# Nanobody variants against a DUF1876 domain-containing protein

The target is a DUF1876 domain-containing protein from Actinomycetes.

Target sequence: MTDSPRKPKEWTVGVAVDEHEDQTRATAWLVWDERDVTGVGLARRNPKDEDVPVIGDELAVARALSDLARQLLAVTARDIEGVTHEHVASLE

Starting nanobody, numbered sequentially along its chain: QLQLVESGGGLVQAGGSLRLSCTASGSAYLMGWFRQGPGKEREFVAVILVSSGRTYYVDSVKGRFTISRDNAKNTLYLQMNSLKSEDTAVYYCAAGTSSSPFTFYWGKGTRVTVSS

The two are predicted to dock like this:
């Protein structure tokens, strides 16, 4: 068999979607190096989309992933401070 | 602030069964199990959404593991059947709460060893 290339490091994001009458909540998580971040996204039910629940799901998930990314950047900022000993406000 | 205490780990032969428990000191909207095998990263096993009861599992345990919750006892369970040596790990209880929305609370873990 052919020589295998070096396997890339894989991270897995989990997302769970909880649909309620008034809103959809999505929770995203990432666990690495025995650390974790979570993100939460909410989408309220709009009467105009009452027959298309997937729109609420998509919006909640997008918001959860955006929130998760923001939390990961905060972790990175704290890691940099630990190395440099200088305050890091935001890594946008 | 939220305390999670796991129990039920132990030594079991392949093909056997084991039930893990995790008692929580307060409310969570999501609870789950993660595990860390020897020399491996901590990985997702199963989660339950407290309000709806909806569950999700990693593919490698589907049909063998069942996550459940007893609301009255505020206790999370993992029923593990048809255990394989690959299931050997420290199993951690995790909880997502509104009071700490940026990270999970974690238990200290309970060790499961599956012998062949």
């Amino acid at each position: 068999m052919t020589d295998s290339p070096r396997k890339p490091k894989e991270w897995t994001v989990g997302v769970a979607v909880d649909e309620h009458e008034d809103q959809t909540r999505a929770t995203a998580w990432l666990v690495w190096d025995e650390r974790d971040v979570t993100g939460v996204g909410l989408a309220r039910r709009n009467p105009k989309d009452e027959d298309v629940p997937v729109i609420g799901d998509e919006l909640a998930v997008a918001r959860a992933l955006s929130d998760l990314a923001r939390q990961l950047l905060a972790v990175t900022a704290r890691d940099i401070e630990g190395v440099t000993h200088e305050h890091v406000a935001s890594l946008e | 602030q939220l305390q999670l205490v796991e129990s039920g780990g132990g030594l079991v032969q392949a093909g056997g069964s084991l039930r893990l428990s995790c008692t929580a000191s307060g409310s969570a909207y999501l609870m789950g199990w993660f595990r860390q095998g020897p020399g491996k990263e901590r990985e997702f096993v199963a989660v339950i959404l407290v309000s709806s009861g909806r569950t999700y599992y990693v593919d490698s345990v589907k049909g063998r593991f069942t996550i459940s919750r007893d609301n009255a006892k505020n206790t999370l369970y993992l029923q593990m059947n048809s255990l394989k040596s690959e299931d050997t790990a420290v199993y951690y209880c995790a909880a997502g709460t509104s009071s700490s929305p940026f990270t999970f609370y974690w238990g200290k873990g309970t060790r499961v060893t599956v012998s062949s």

All structures and changes in binding described here are computed predictions, and none has been confirmed by measurement.

1. Binder Tyr29, in the CDR1 loop, rests against target Arg25 and Thr27. What does the replacement Tyr29 to Ile do? Prediction: The mutant is a far poorer predicted binder than the parent, meaning the best design so far, here the starting one. It cannot be placed reliably on the target, which suggests that a short, branched side chain is no substitute for the broad tyrosine ring. Tyr29 stays.

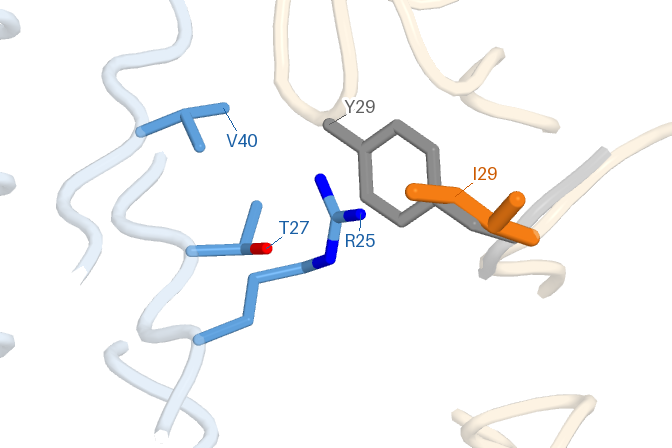
Tyr29 to Ile is shown with target Arg25, Thr27 and Val40, with the old side chain gray, the new one orange and target residues blue. These views use one predicted model apiece and draw its polar contacts as dashes; the description keeps to bonds found in a majority of the models.

2. Binder Ser98, in the CDR3 loop, has no lasting contact with the target. How does Ser98 to Asp fare? Prediction: It scores above the parent and becomes the new parent. Asp98 forms a salt bridge with target Arg25, while binder Gln36 loses its hydrogen bond and packing with target Glu34. The new pairing of opposite charges probably outweighs that loss.

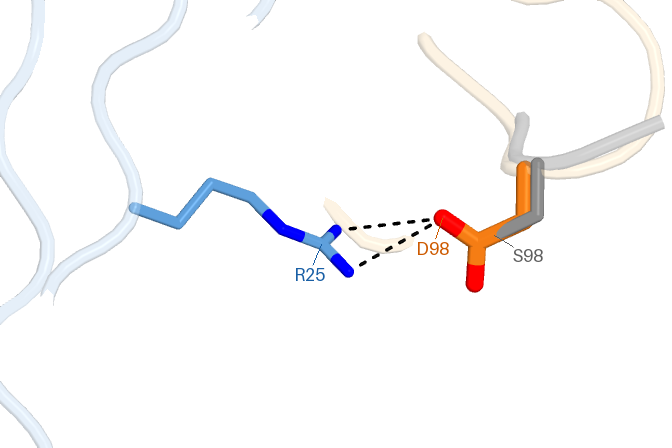
Ser98 to Asp is shown beside target Arg25.

3. In CDR1, binder Leu30 lies against target Thr27. What follows from Leu30 to Thr? Prediction: The replacement is predicted to destabilize the complex greatly, so Leu30 is kept. Threonine only grazes target Thr27. Being shorter and more polar, it likely fails to cover the surface that leucine reaches.

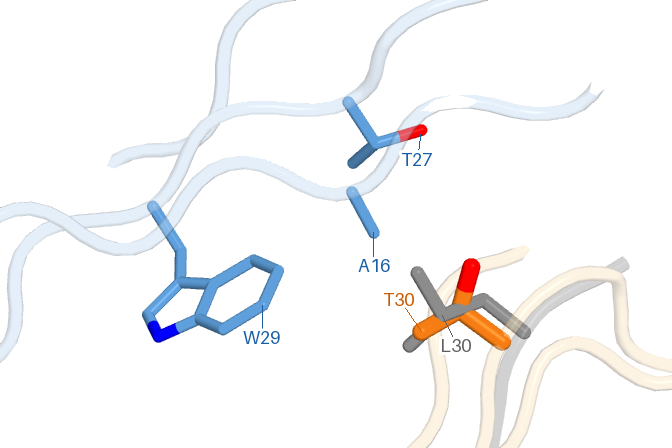
Leu30 to Thr appears with target Ala16, Thr27 and Trp29.

4. Binder Phe104, in CDR3, sits against target Trp29, Asp36 and Thr38, and its backbone hydrogen-bonds to that aspartate. What is the effect of Phe104 to Thr? Prediction: This mutant scores far below the parent and is set aside. No dependable arrangement of the complex emerges. Losing a large ring that spans neighboring target strands may remove an anchor of the interface.

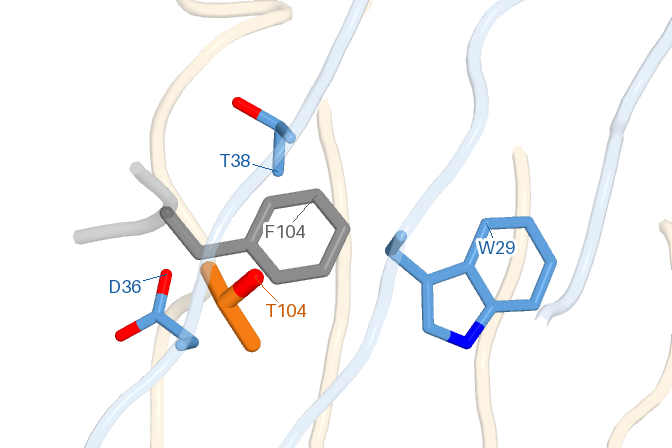
Phe104 to Thr is drawn with target Trp29, Asp36 and Thr38.

5. Binder Phe102, also in CDR3, touches Gln71 on a target helix and uses its backbone to hydrogen-bond with target Thr38. How does Phe102 to Tyr compare? Prediction: It scores about level with the parent, which is retained. Tyrosine keeps the Gln71 contact and the bond between the two backbones, though another backbone bond to Thr38 is absent. The added hydroxyl seems to offer no net benefit.

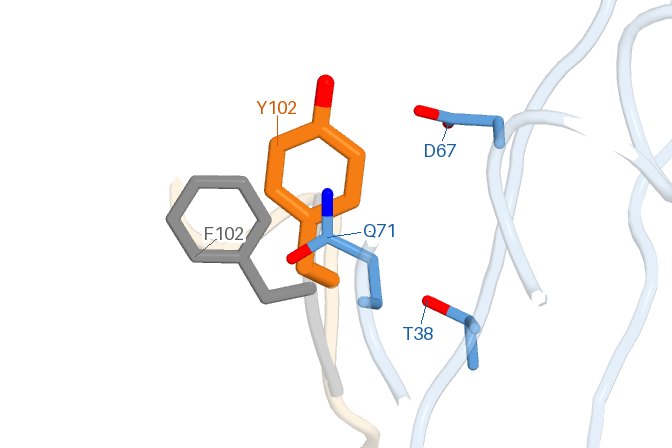
Phe102 to Tyr is shown with target Thr38, Asp67 and Gln71.

6. The ring of binder Tyr29 contacts target Thr27 and the positively charged Arg25. What happens with Tyr29 to Glu? Prediction: The mutant is a much poorer predicted binder, and Tyr29 remains. Its position on the target is uncertain, so no new contacts can be assigned. Taken with the isoleucine result, this suggests that the site needs the ring's packing, which a potentially complementary charge cannot replace.

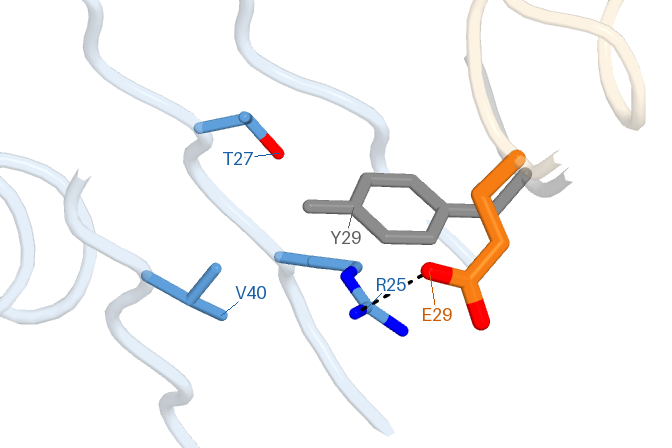
Tyr29 to Glu appears with target Arg25, Thr27 and Val40.

7. Binder Phe104 meets target Trp29, Asp36 and Thr38. Where does Phe104 to Leu rank? Prediction: It scores below the parent and is not kept. Leucine preserves the backbone hydrogen bond to target Asp36 and the packing against Asp36 and Thr38, but no longer reaches Trp29. Hydrophobic character alone therefore seems insufficient, and contact between the two aromatic side chains probably matters.

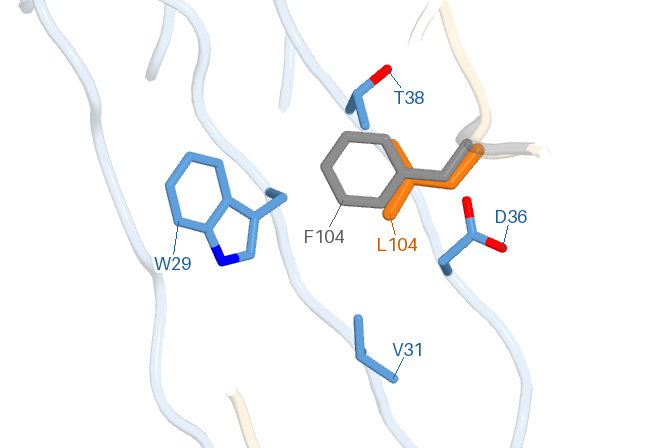
Phe104 to Leu is drawn among target Trp29, Val31, Asp36 and Thr38.

8. Binder Asp98 makes a salt bridge with target Arg25. What does Asp98 to Pro do to the complex? Prediction: Proline is predicted to destabilize it severely, and Asp98 stays. The new residue has no persistent target contact. Losing the charge pair is one likely cost, and proline's restricted backbone may also strain the loop.

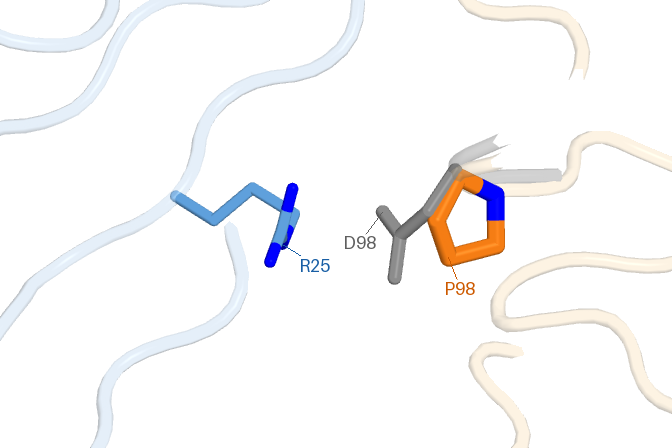
Asp98 to Pro is shown beside target Arg25.

9. In CDR3, binder Thr103 leans on target Asp36, and its backbone hydrogen-bonds to target Thr38. What comes of Thr103 to Leu? Prediction: The mutant scores far below the parent, so threonine is retained. Leucine still touches Asp36, but the bond to Thr38 is gone. Threonine branches close to the backbone and favors an extended chain, so it may help align this segment with the target strand.

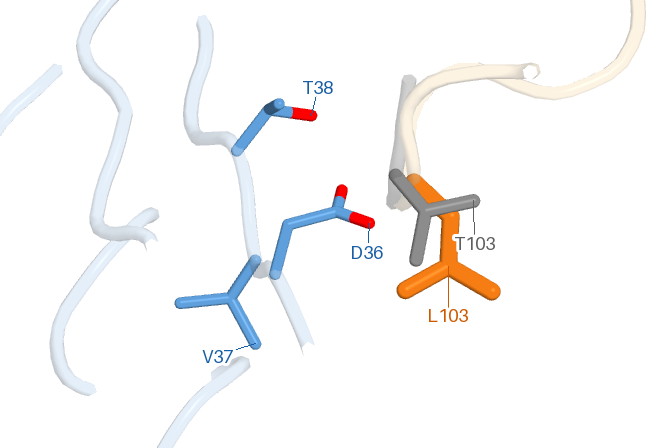
Thr103 to Leu appears with target Asp36, Val37 and Thr38.

10. The negative charge of binder Asp98 pairs with target Arg25. How does Asp98 to Arg fare? Prediction: Arginine gives a far poorer predicted binder, and the parent stands. The salt bridge disappears and no stable contact takes its place. Two positive side chains would be expected to repel, which supports the inference that this position suits an acidic residue.

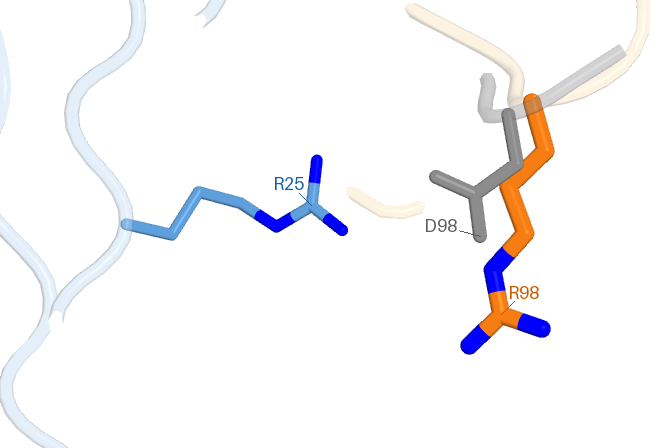
Asp98 to Arg is drawn with target Arg25.

11. Binder Phe102 contacts target Gln71 and hydrogen-bonds through its backbone to target Thr38. What is the result of Phe102 to Met? Prediction: This mutant scores below the parent and is dropped. Methionine keeps both the backbone bonds and the Gln71 contact, so the contacts do not explain the decline.

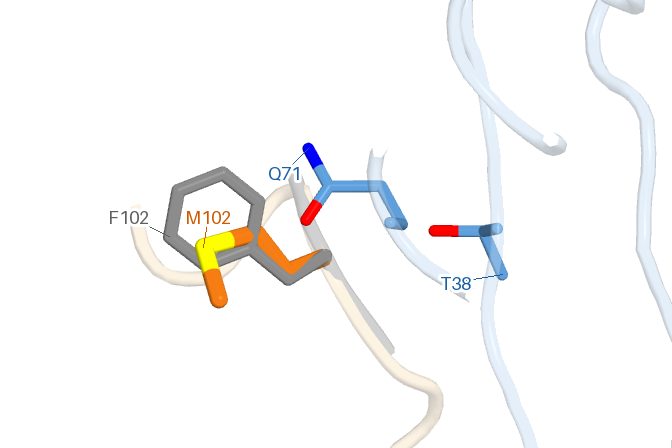
Phe102 to Met is shown with target Thr38 and Gln71.

12. Binder Phe102 still has its ring against target Gln71 and its backbone bonded to target Thr38. What happens with Phe102 to Gly? Prediction: The mutant is a better predicted binder and becomes the parent, carrying Asp98 and Gly102. Glycine keeps the backbone bonds to Thr38 but gives up the Gln71 contact, and binder Pro101 loses its own backbone bond to Thr38. These losses do not account for a gain. One possibility is that glycine allows backbone angles that let the loop meet the target strand with less strain.

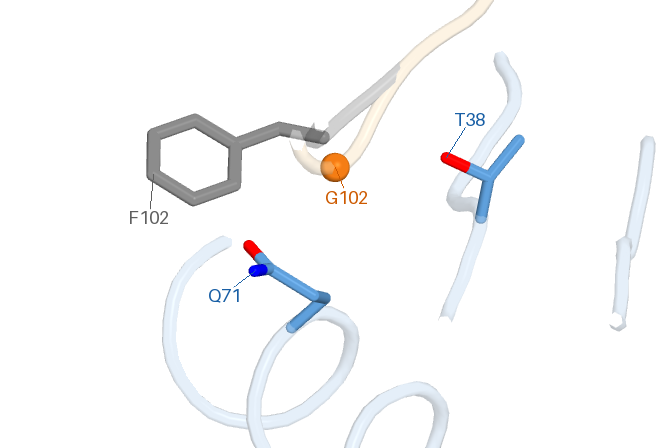
Phe102 to Gly is shown with target Thr38 and Gln71.

13. Binder Gly102 engages target Thr38 through backbone hydrogen bonds alone. What does Gly102 to Ala do? Prediction: It is predicted to destabilize the complex greatly, so Gly102 is kept. The mutant has no reliable placement on the target. The methyl group might disturb the loop shape that glycine permits, but simple crowding is a doubtful explanation, since the much larger phenylalanine, tyrosine and methionine can all be accommodated here.

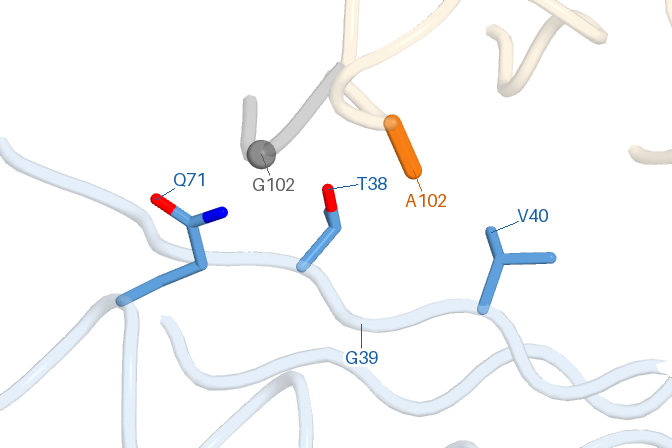
Gly102 to Ala appears with target Thr38, Gly39, Val40 and Gln71.

14. Binder Leu49, in the CDR2 loop, touches Asp18 on a target strand. How does Leu49 to Phe compare with the parent? Prediction: The replacement is predicted to stabilize the complex, and Phe49 joins Asp98 and Gly102 in the new parent. The ring lies along target Ala16, Val17 and Asp18. Nearby, binder Val47 gains contact with target Trp29, and binder Arg54 gains a salt bridge to target Asp18 and a hydrogen bond to the backbone of target Glu19. The broader side chain probably covers the strand better and helps seat its neighbors.

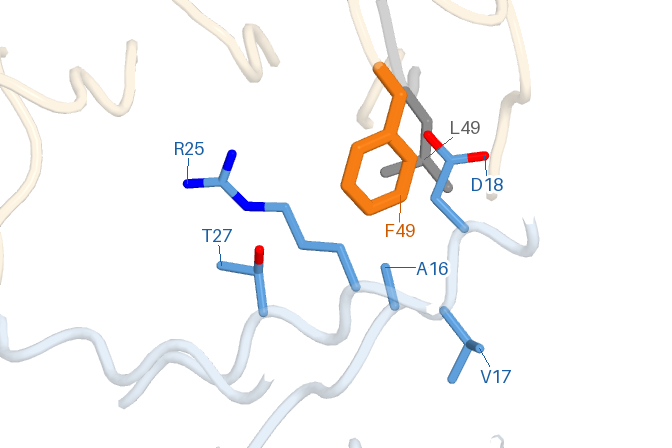
Leu49 to Phe is drawn with target Ala16, Val17, Asp18, Arg25 and Thr27.

15. In this parent, binder Phe104 still contacts target Trp29, Asp36 and Thr38. What does Phe104 to Thr do with Phe49 and Gly102 present? Prediction: Once more it scores far below the parent, and Phe104 stays. Threonine hydrogen-bonds to target Asp36 and Thr38, but the ring's packing is lost. Binder Gly102 loses its bond to the backbone of target Thr38, as does binder Arg54 to that of target Glu19, and binder Tyr29 trades packing against target Thr27 for a hydrogen bond. The new polar contacts apparently cannot replace a ring that steadies the wider interface.

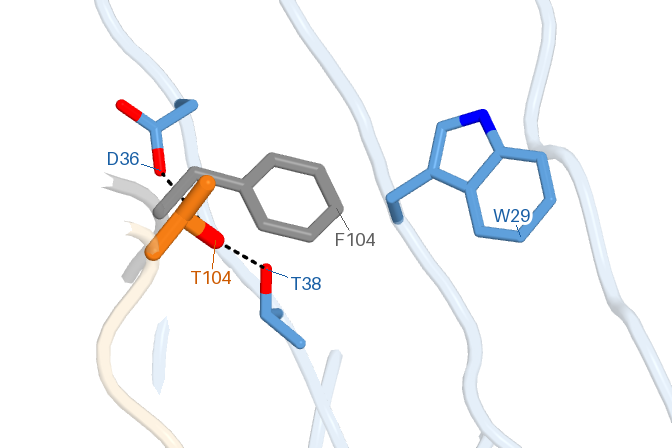
Phe104 to Thr appears with target Trp29, Asp36 and Thr38.

16. Binder Phe49 covers target Ala16, Val17 and Asp18. What is the effect of Phe49 to His? Prediction: The mutant is a poorer predicted binder, so Phe49 remains. Histidine touches Ala16 and Asp18 but, like leucine, misses Val17. Its smaller, more polar ring likely fits this stretch of strand less well.

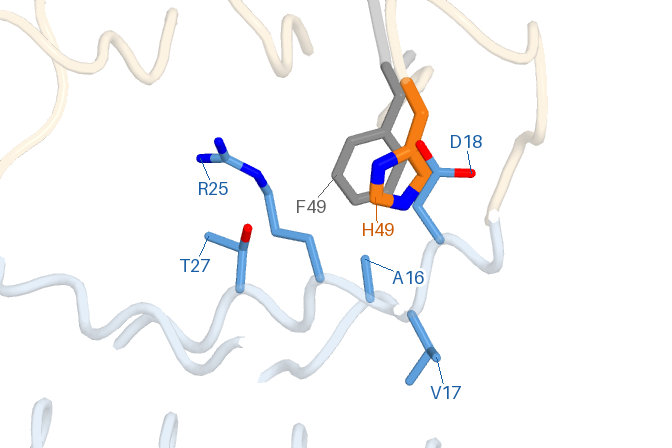
Phe49 to His is shown with target Ala16, Val17, Asp18, Arg25 and Thr27.

The best design overall is mutant 14, which combines Leu49 to Phe, Ser98 to Asp and Phe102 to Gly. It is a far better predicted binder than the starting nanobody, and its interface is modelled with confidence.

Final sequence: QLQLVESGGGLVQAGGSLRLSCTASGSAYLMGWFRQGPGKEREFVAVIFVSSGRTYYVDSVKGRFTISRDNAKNTLYLQMNSLKSEDTAVYYCAAGTDSSPGTFYWGKGTRVTVSS

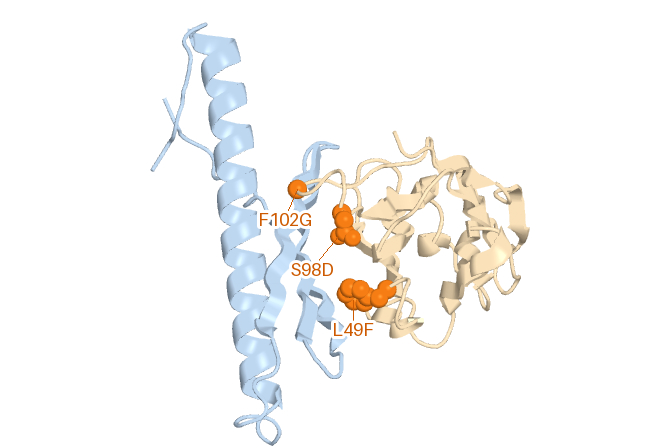
The whole final complex is shown with the target pale blue, the binder pale orange and the side chains that differ from the start as orange spheres.

Against this target, the predictions favor a binder that lays large side chains across the strands. In the binder, that means phenylalanine at 104 against target Trp29, Asp36 and Thr38, tyrosine at 29 against target Arg25 and Thr27, leucine at 30 against target Thr27, and phenylalanine at 49 along target Ala16 to Asp18. Binder Phe34, Phe44, Val47 and Trp106 also cover the patch formed by target Trp29 and Val31, though no mutant tests them.

The predictions also favor aspartate at binder position 98 to pair with target Arg25, and glycine at 102 with threonine at 103, whose backbones hydrogen-bond to target Thr38. They argue against smaller or more polar replacements at binder positions 29, 30, 49 and 104, even where new hydrogen bonds form, and against proline or arginine at 98, alanine or methionine at 102, and leucine at 103.